# Minibinder variants against a Eubacteriales nucleotidyltransferase domain-containing protein

The binder covers one helix and a neighbouring strand on a nucleotidyltransferase domain-containing protein from Eubacteriales. This surface has an exposed tryptophan near its middle and acidic side chains on either side.

Target sequence: MNDLKPALAQLAKDCGARKLVLFGSRARGDNRPRSDIDLAVFGMPEEHQTRFWCGMDDLPTLLKYDVVFVDDYTSPELLAEIDRDGVILYENQTR

Starting minibinder, 82 residues: PRAELRKLFRVFMKQMRRNASRMPIEKLKRTAANLLRQHEEFARAPEVREAFRAFAEEVAAMSLDEFRAMLEMLLAEFDRQQ

In silico complex, binder last:
Amino acid sequence: MNDLKPALAQLAKDCGARKLVLFGSRARGDNRPRSDIDLAVFGMPEEHQTRFWCGMDDLPTLLKYDVVFVDDYTSPELLAEIDRDGVILYENQTR
Amino acid sequence: PRAELRKLFRVFMKQMRRNASRMPIEKLKRTAANLLRQHEEFARAPEVREAFRAFAEEVAAMSLDEFRAMLEMLLAEFDRQQ
């Protein structure tokens, strides 16, 4: 898992995300070893989302990803979970 | 080219499995067509690009009932392969 974080961060950056957040059980630290990797992606242009998925699928892991590309239709309950539990893996320094 | 098609279609099906639980069927159909066009643009082999282009056009032209039936069949097959 820790080996994946830098690769995921770089991939999110390359695909133009403003922020990549790990959430769910792995972010809380109460996950089982084979639990899904729950990721929230903020601000990634829609045209880069397939590249992001393909890049994740090429990473050396058997774990499954559960990816949310956050938009106006993302449920309030899910947004609250991301806000409460989230660990920022990448955030664009916009200046 | 067949390896690239299998890889990208698997990614498309992962995208659809995730999205099917998160949005109503009308939005899901539009999203599917858009994702297929992204796969077309990402693909390197011309025959793979054409396959995704053609499928995007088919999805856009389907009725919601046709799309629902097709997607259920594809997701069931995808889940069996996992």

On the binder's first helix, Val11, Lys14 and Gln15 surround target Trp53. Arg10 and Lys14 form salt bridges with target Asp57, Lys7 pairs with target Asp58, and Arg18 reaches the strand. On the binder's second helix, Gln38 and His39 meet target Thr50, while Phe42 lies against target Arg51 and Cys54.

All structures and outcomes here are computed, and none has been confirmed by experiment. Each mutant is compared with the parent sequence, meaning the best design up to that point. Edits always refer to the binder.

## 1. K14G and R37L

With K14G and R37L, the binder's predicted hold on the target loosens. In the parent sequence, Lys14 rests on target Trp53 and pairs with Asp57, whereas binder Arg37 has no stable partner. The mutant cannot be placed reliably. Glycine removes a contacting side chain and may destabilize the helix, though the two edits are not tested separately.

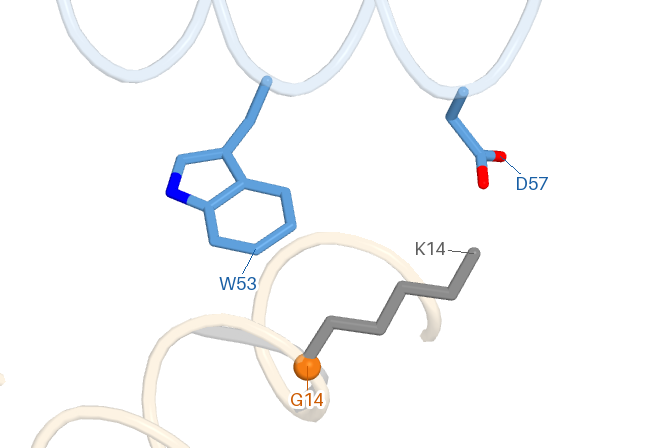
K14G laid onto the parent's pose near target Trp53 and Asp57, with the old side chain gray, the new residue orange and target residues blue. Each close-up shows one of several predicted models, with close polar atoms joined by dashes; only those that persist from model to model count as bonds in the text.

## 2. L8V and K27M

With L8V and K27M, predicted binding weakens. Binder Leu8 originally grazes target Cys54, and binder Lys27 lies against target Tyr73. Valine suits a helix less well than leucine, and methionine removes a charge, but without a dependable pose the cause stays open.

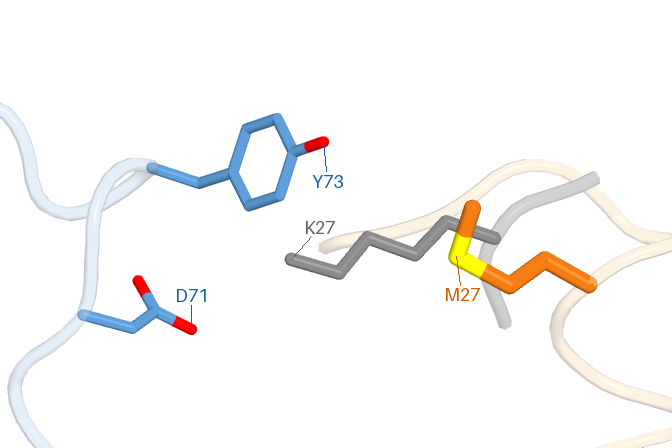
K27M beside target Asp71 and Tyr73.

## 3. R18G and F42L

Taken as a pair, R18G and F42L appear to favor binding strongly in the prediction. Gly18 gives up the arginine's contacts with target Val67 and Val68, including a backbone hydrogen bond. Leu42 keeps target Arg51 as a neighbour and trades Cys54 for Thr50, while binder Asn34 gains a hydrogen bond to target Glu46. Smaller side chains may let the helices settle better, although neither edit can be credited alone. Both enter the parent sequence.

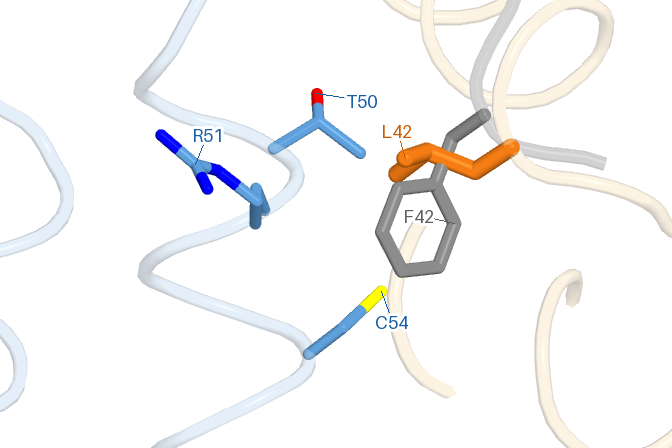
F42L among target Thr50, Arg51 and Cys54.

## 4. K14R and L35I

K14R and L35I, within the binding region, have a roughly neutral influence on modelled binding. Arg14 stays on target Trp53 but loses the salt bridge to Asp57, and Ile35 brushes target Thr50 just as leucine does. The hydrogen bond from binder Asn34 also disappears, suggesting that neither polar link is essential. The parent sequence stays as it is.

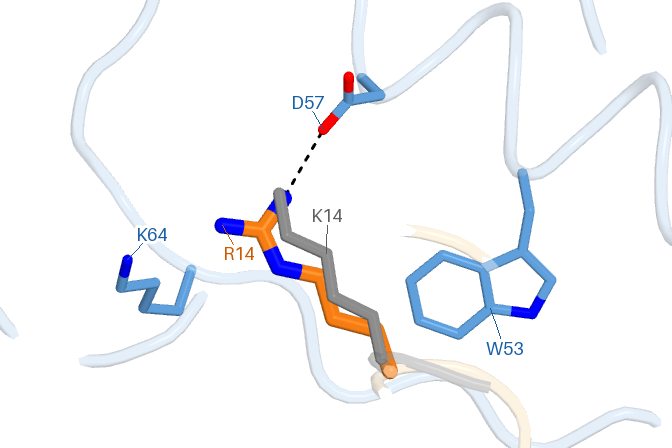
K14R with target Trp53, Asp57 and Lys64.

## 5. K7H and K14R

Should K7H and K14R be adopted, the target is expected to be held far more weakly. No reliable complex emerges. Because K14R is tolerated in mutant 4, suspicion falls on K7H: histidine is short and mostly uncharged, a poor substitute in the salt bridge to target Asp58.

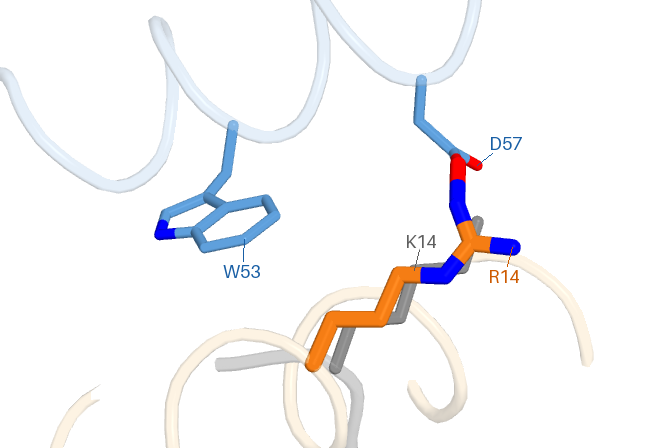
K14R near target Trp53 and Asp57.

## 6. K27V and N34K

With K27V and N34K, the computed hold on the target loosens. Val27 loses the lysine's salt bridge to target Asp71 and most of its contact with Tyr73. Lys34 turns a hydrogen bond with target Glu46 into a salt bridge, which apparently does not compensate. Elsewhere, binder Arg22 switches from target Asp66 to Asp71, and binder Gln38 loses its bond to the backbone of target Thr50.

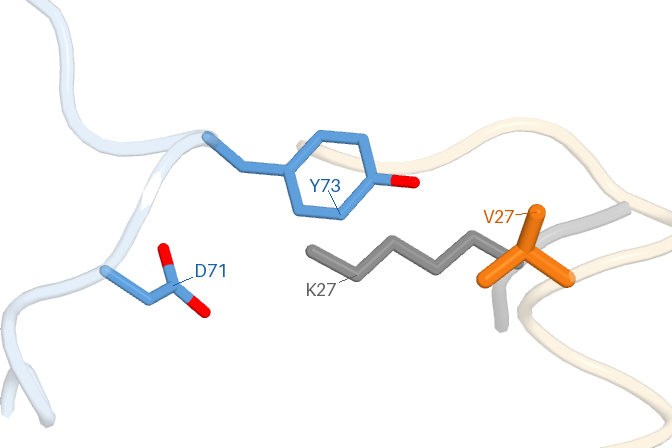
K27V next to target Asp71 and Tyr73.

## 7. L8W and R10N

With L8W and R10N, predicted binding weakens sharply. Trp8 makes fuller contact with target Cys54, but Asn10 loses the arginine's salt bridge to target Asp57, and binder Val11 comes away from both residues. The missing charge, a bulky ring wedging the helix outward, or both could be responsible.

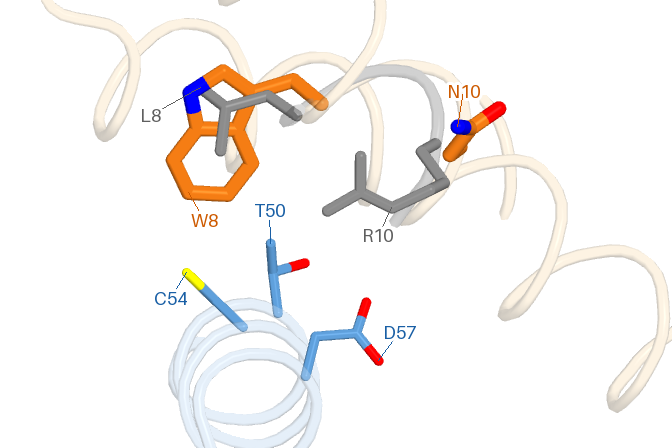
L8W and R10N with target Thr50, Cys54 and Asp57.

## 8. K7Y and L8E

Taken together, K7Y and L8E appear to disfavor modelled binding heavily. The mutant's placement is uncertain, so the explanation rests on chemistry. Tyrosine cannot reproduce the lysine's salt bridge to target Asp58, and glutamate brings a negative charge toward an already acidic patch.

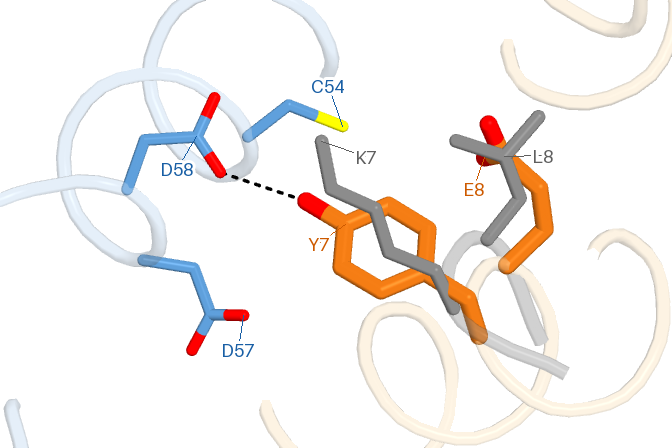
K7Y and L8E near target Cys54, Asp57 and Asp58.

## 9. K14R and R22V

K14R and R22V, within the binding region, are predicted to disfavor binding strongly. Arg14 keeps both of the lysine's partners, target Trp53 and Asp57. In the binder's loop, however, Val22 loses the arginine's salt bridge to target Asp66 and its contact with Val68. Binder Lys27 and Asn34 also lose their polar links. Given mutant 4, the loop edit is the likelier cause.

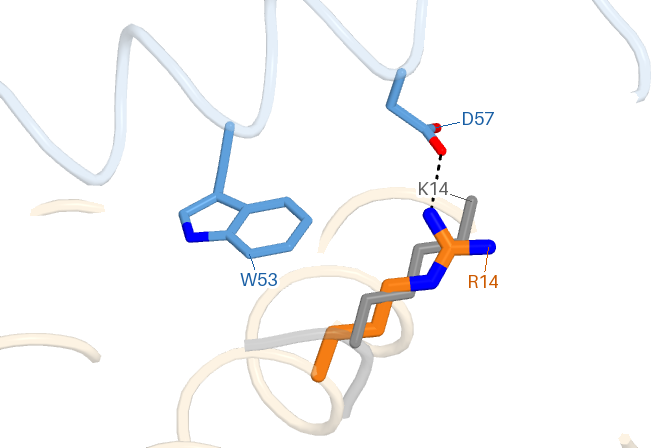
K14R against target Trp53 and Asp57.

## 10. L8H and L35I

Should L8H and L35I be adopted, the target is predicted to be held much more tightly. Like the leucines they replace, His8 only skims target Cys54 and Ile35 only skims target Thr50. The gains lie elsewhere: binder Lys7 now rests on target Cys54 and hydrogen-bonds to its backbone, and binder Gln15 settles against target Thr50. Binder Asn34 loses its bond to target Glu46. The first helix may sit more snugly, though the edited residues' own contacts do not show why. Both edits join the parent sequence.

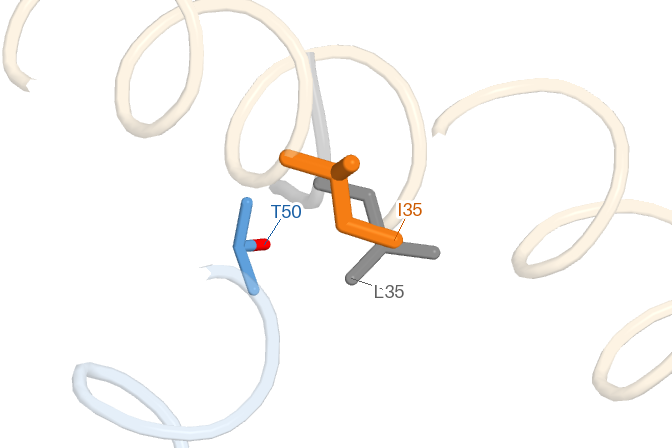
L35I beside target Thr50.

## 11. R10K and V11L

With R10K and V11L, the binder's modelled grip loosens. Lys10 preserves the salt bridge to target Asp57, and Leu11 still touches target Trp53, Cys54 and Asp57. Yet binder Lys7 loses target Cys54 and binder Lys14 loses its salt bridge, even as binder Arg22 gains one with target Asp71. The larger leucine may lift the helix slightly.

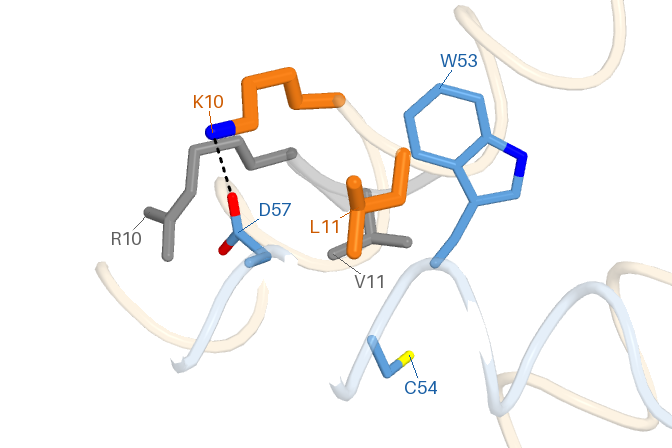
V11L and R10K with target Trp53, Cys54 and Asp57.

## 12. V11I and L42Y

With V11I and L42Y, computed binding weakens greatly. Ile11 keeps the valine's neighbours, while Tyr42 retains target Arg51 but loses Thr50. Binder Lys7, Lys14 and Arg22 change partners exactly as in mutant 11, which suggests that even one extra carbon at position 11 disturbs the fit. The aromatic ring at position 42 may add to the cost.

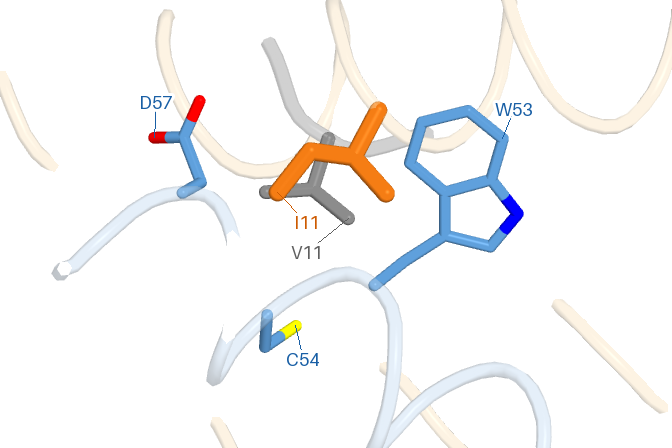
V11I among target Trp53, Cys54 and Asp57.

## 13. V11R and Q15F

Taken as a pair, V11R and Q15F appear highly unfavorable to predicted binding. In the parent sequence, both positions touch target Trp53, and binder Gln15 also hydrogen-bonds to target Thr50. The mutant has no trustworthy pose. Arginine probably crowds the valine's site, and the phenylalanine ring cannot make the glutamine's hydrogen bond.

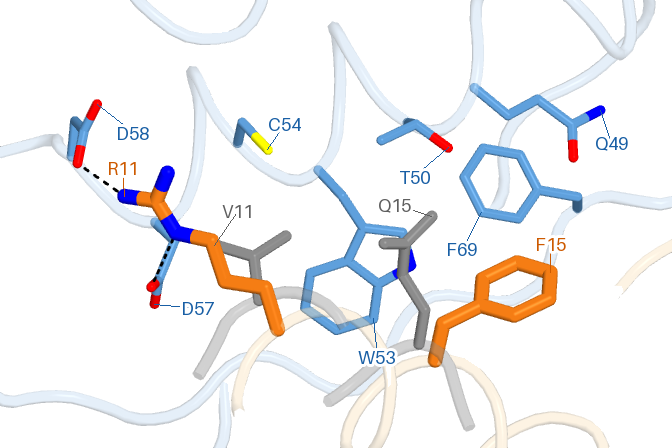
V11R and Q15F with nearby target residues, including Thr50, Trp53, Cys54 and Asp57.

## 14. I35T and R37E

I35T and R37E, on the binder's second helix, have about no influence on predicted binding. Position 35 remains in glancing contact with target Thr50, and position 37 still has no lasting partner, which probably explains the tolerance. Neither edit is carried forward.

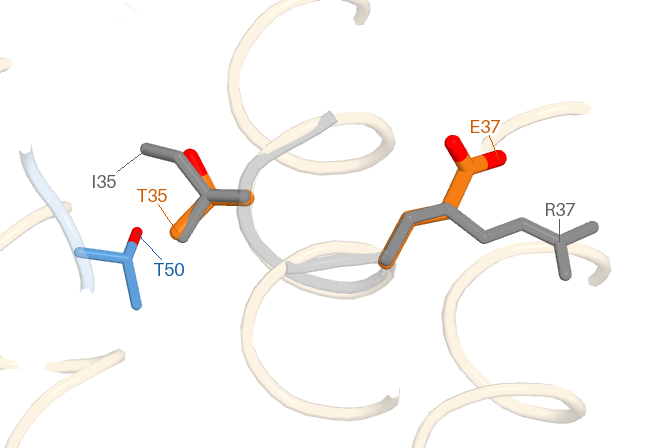
I35T and R37E shown with target Thr50.

## 15. Q15F and R22Q

Should Q15F and R22Q be adopted, a far weaker hold on the target is expected. The edits remove the amide that bonds to target Thr50 and the charge that pairs with target Asp66, and the binder can no longer be positioned with confidence. Either loss could matter, in line with mutants 9 and 13.

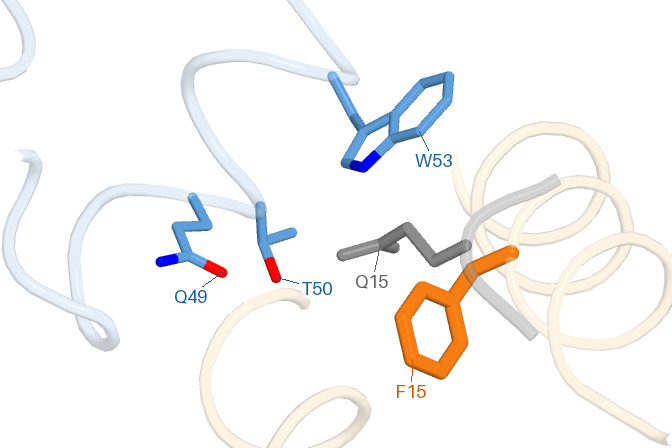
Q15F near target Gln49, Thr50 and Trp53.

## 16. K7N and R22F

With K7N and R22F, the predicted hold loosens markedly. Asn7 keeps none of the lysine's contacts with target Cys54 and Asp58, and Phe22 loses the arginine's link to target Asp66. Removing positive anchors from both the helix and the loop plausibly accounts for the drop.

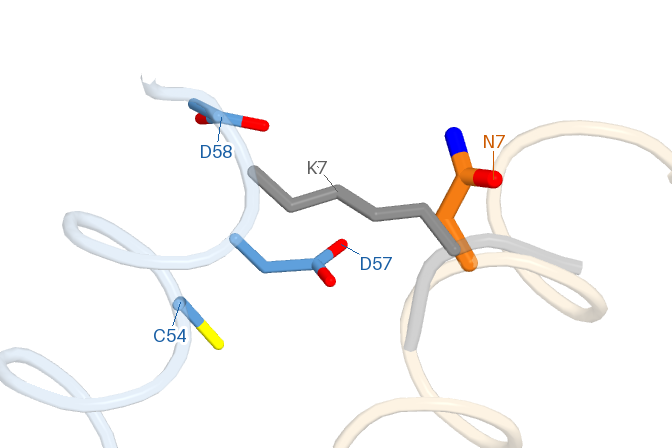
K7N with target Cys54, Asp57 and Asp58.

## The best design and what the target wants

Mutant 10 ranks best, carrying L8H, R18G, L35I and F42L. Its interface is modelled with confidence, and its predicted binding is far better than that of the starting design.

Final sequence: PRAELRKHFRVFMKQMRGNASRMPIEKLKRTAANILRQHEELARAPEVREAFRAFAEEVAAMSLDEFRAMLEMLLAEFDRQQ

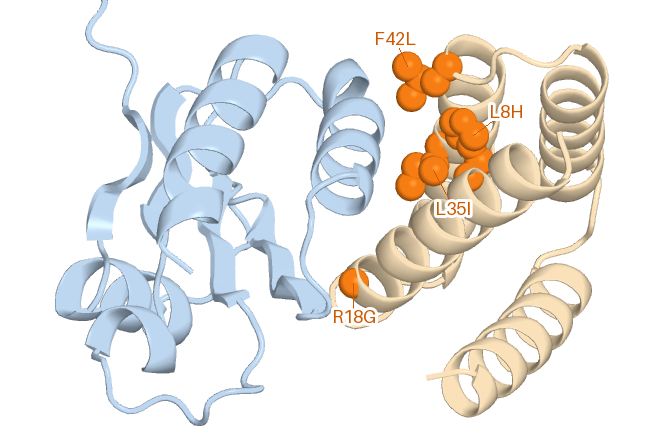
The final complex, with the target pale blue, the binder pale orange and side chains that differ from the start as orange spheres.

Because the edits come in pairs, preferences at single positions are inferences. The predictions favor positive side chains facing the target's aspartates: binder Lys7 for Asp58, binder Arg10 and Lys14 for Asp57, and binder Arg22 for Asp66. At the centre, they favor a compact valine at binder position 11 against target Trp53 and Cys54. Around target Thr50, binder Gln15 and Gln38 supply hydrogen bonds, with His39 and a medium-sized aliphatic Leu42 completing the fit.

Binder positions 35 and 37 appear tolerant, and position 18 can do without a side chain. The predictions argue against removing the positive anchors, placing glycine at position 14, adding negative charge at position 8, enlarging Val11, or putting aromatic rings at positions 15 and 42.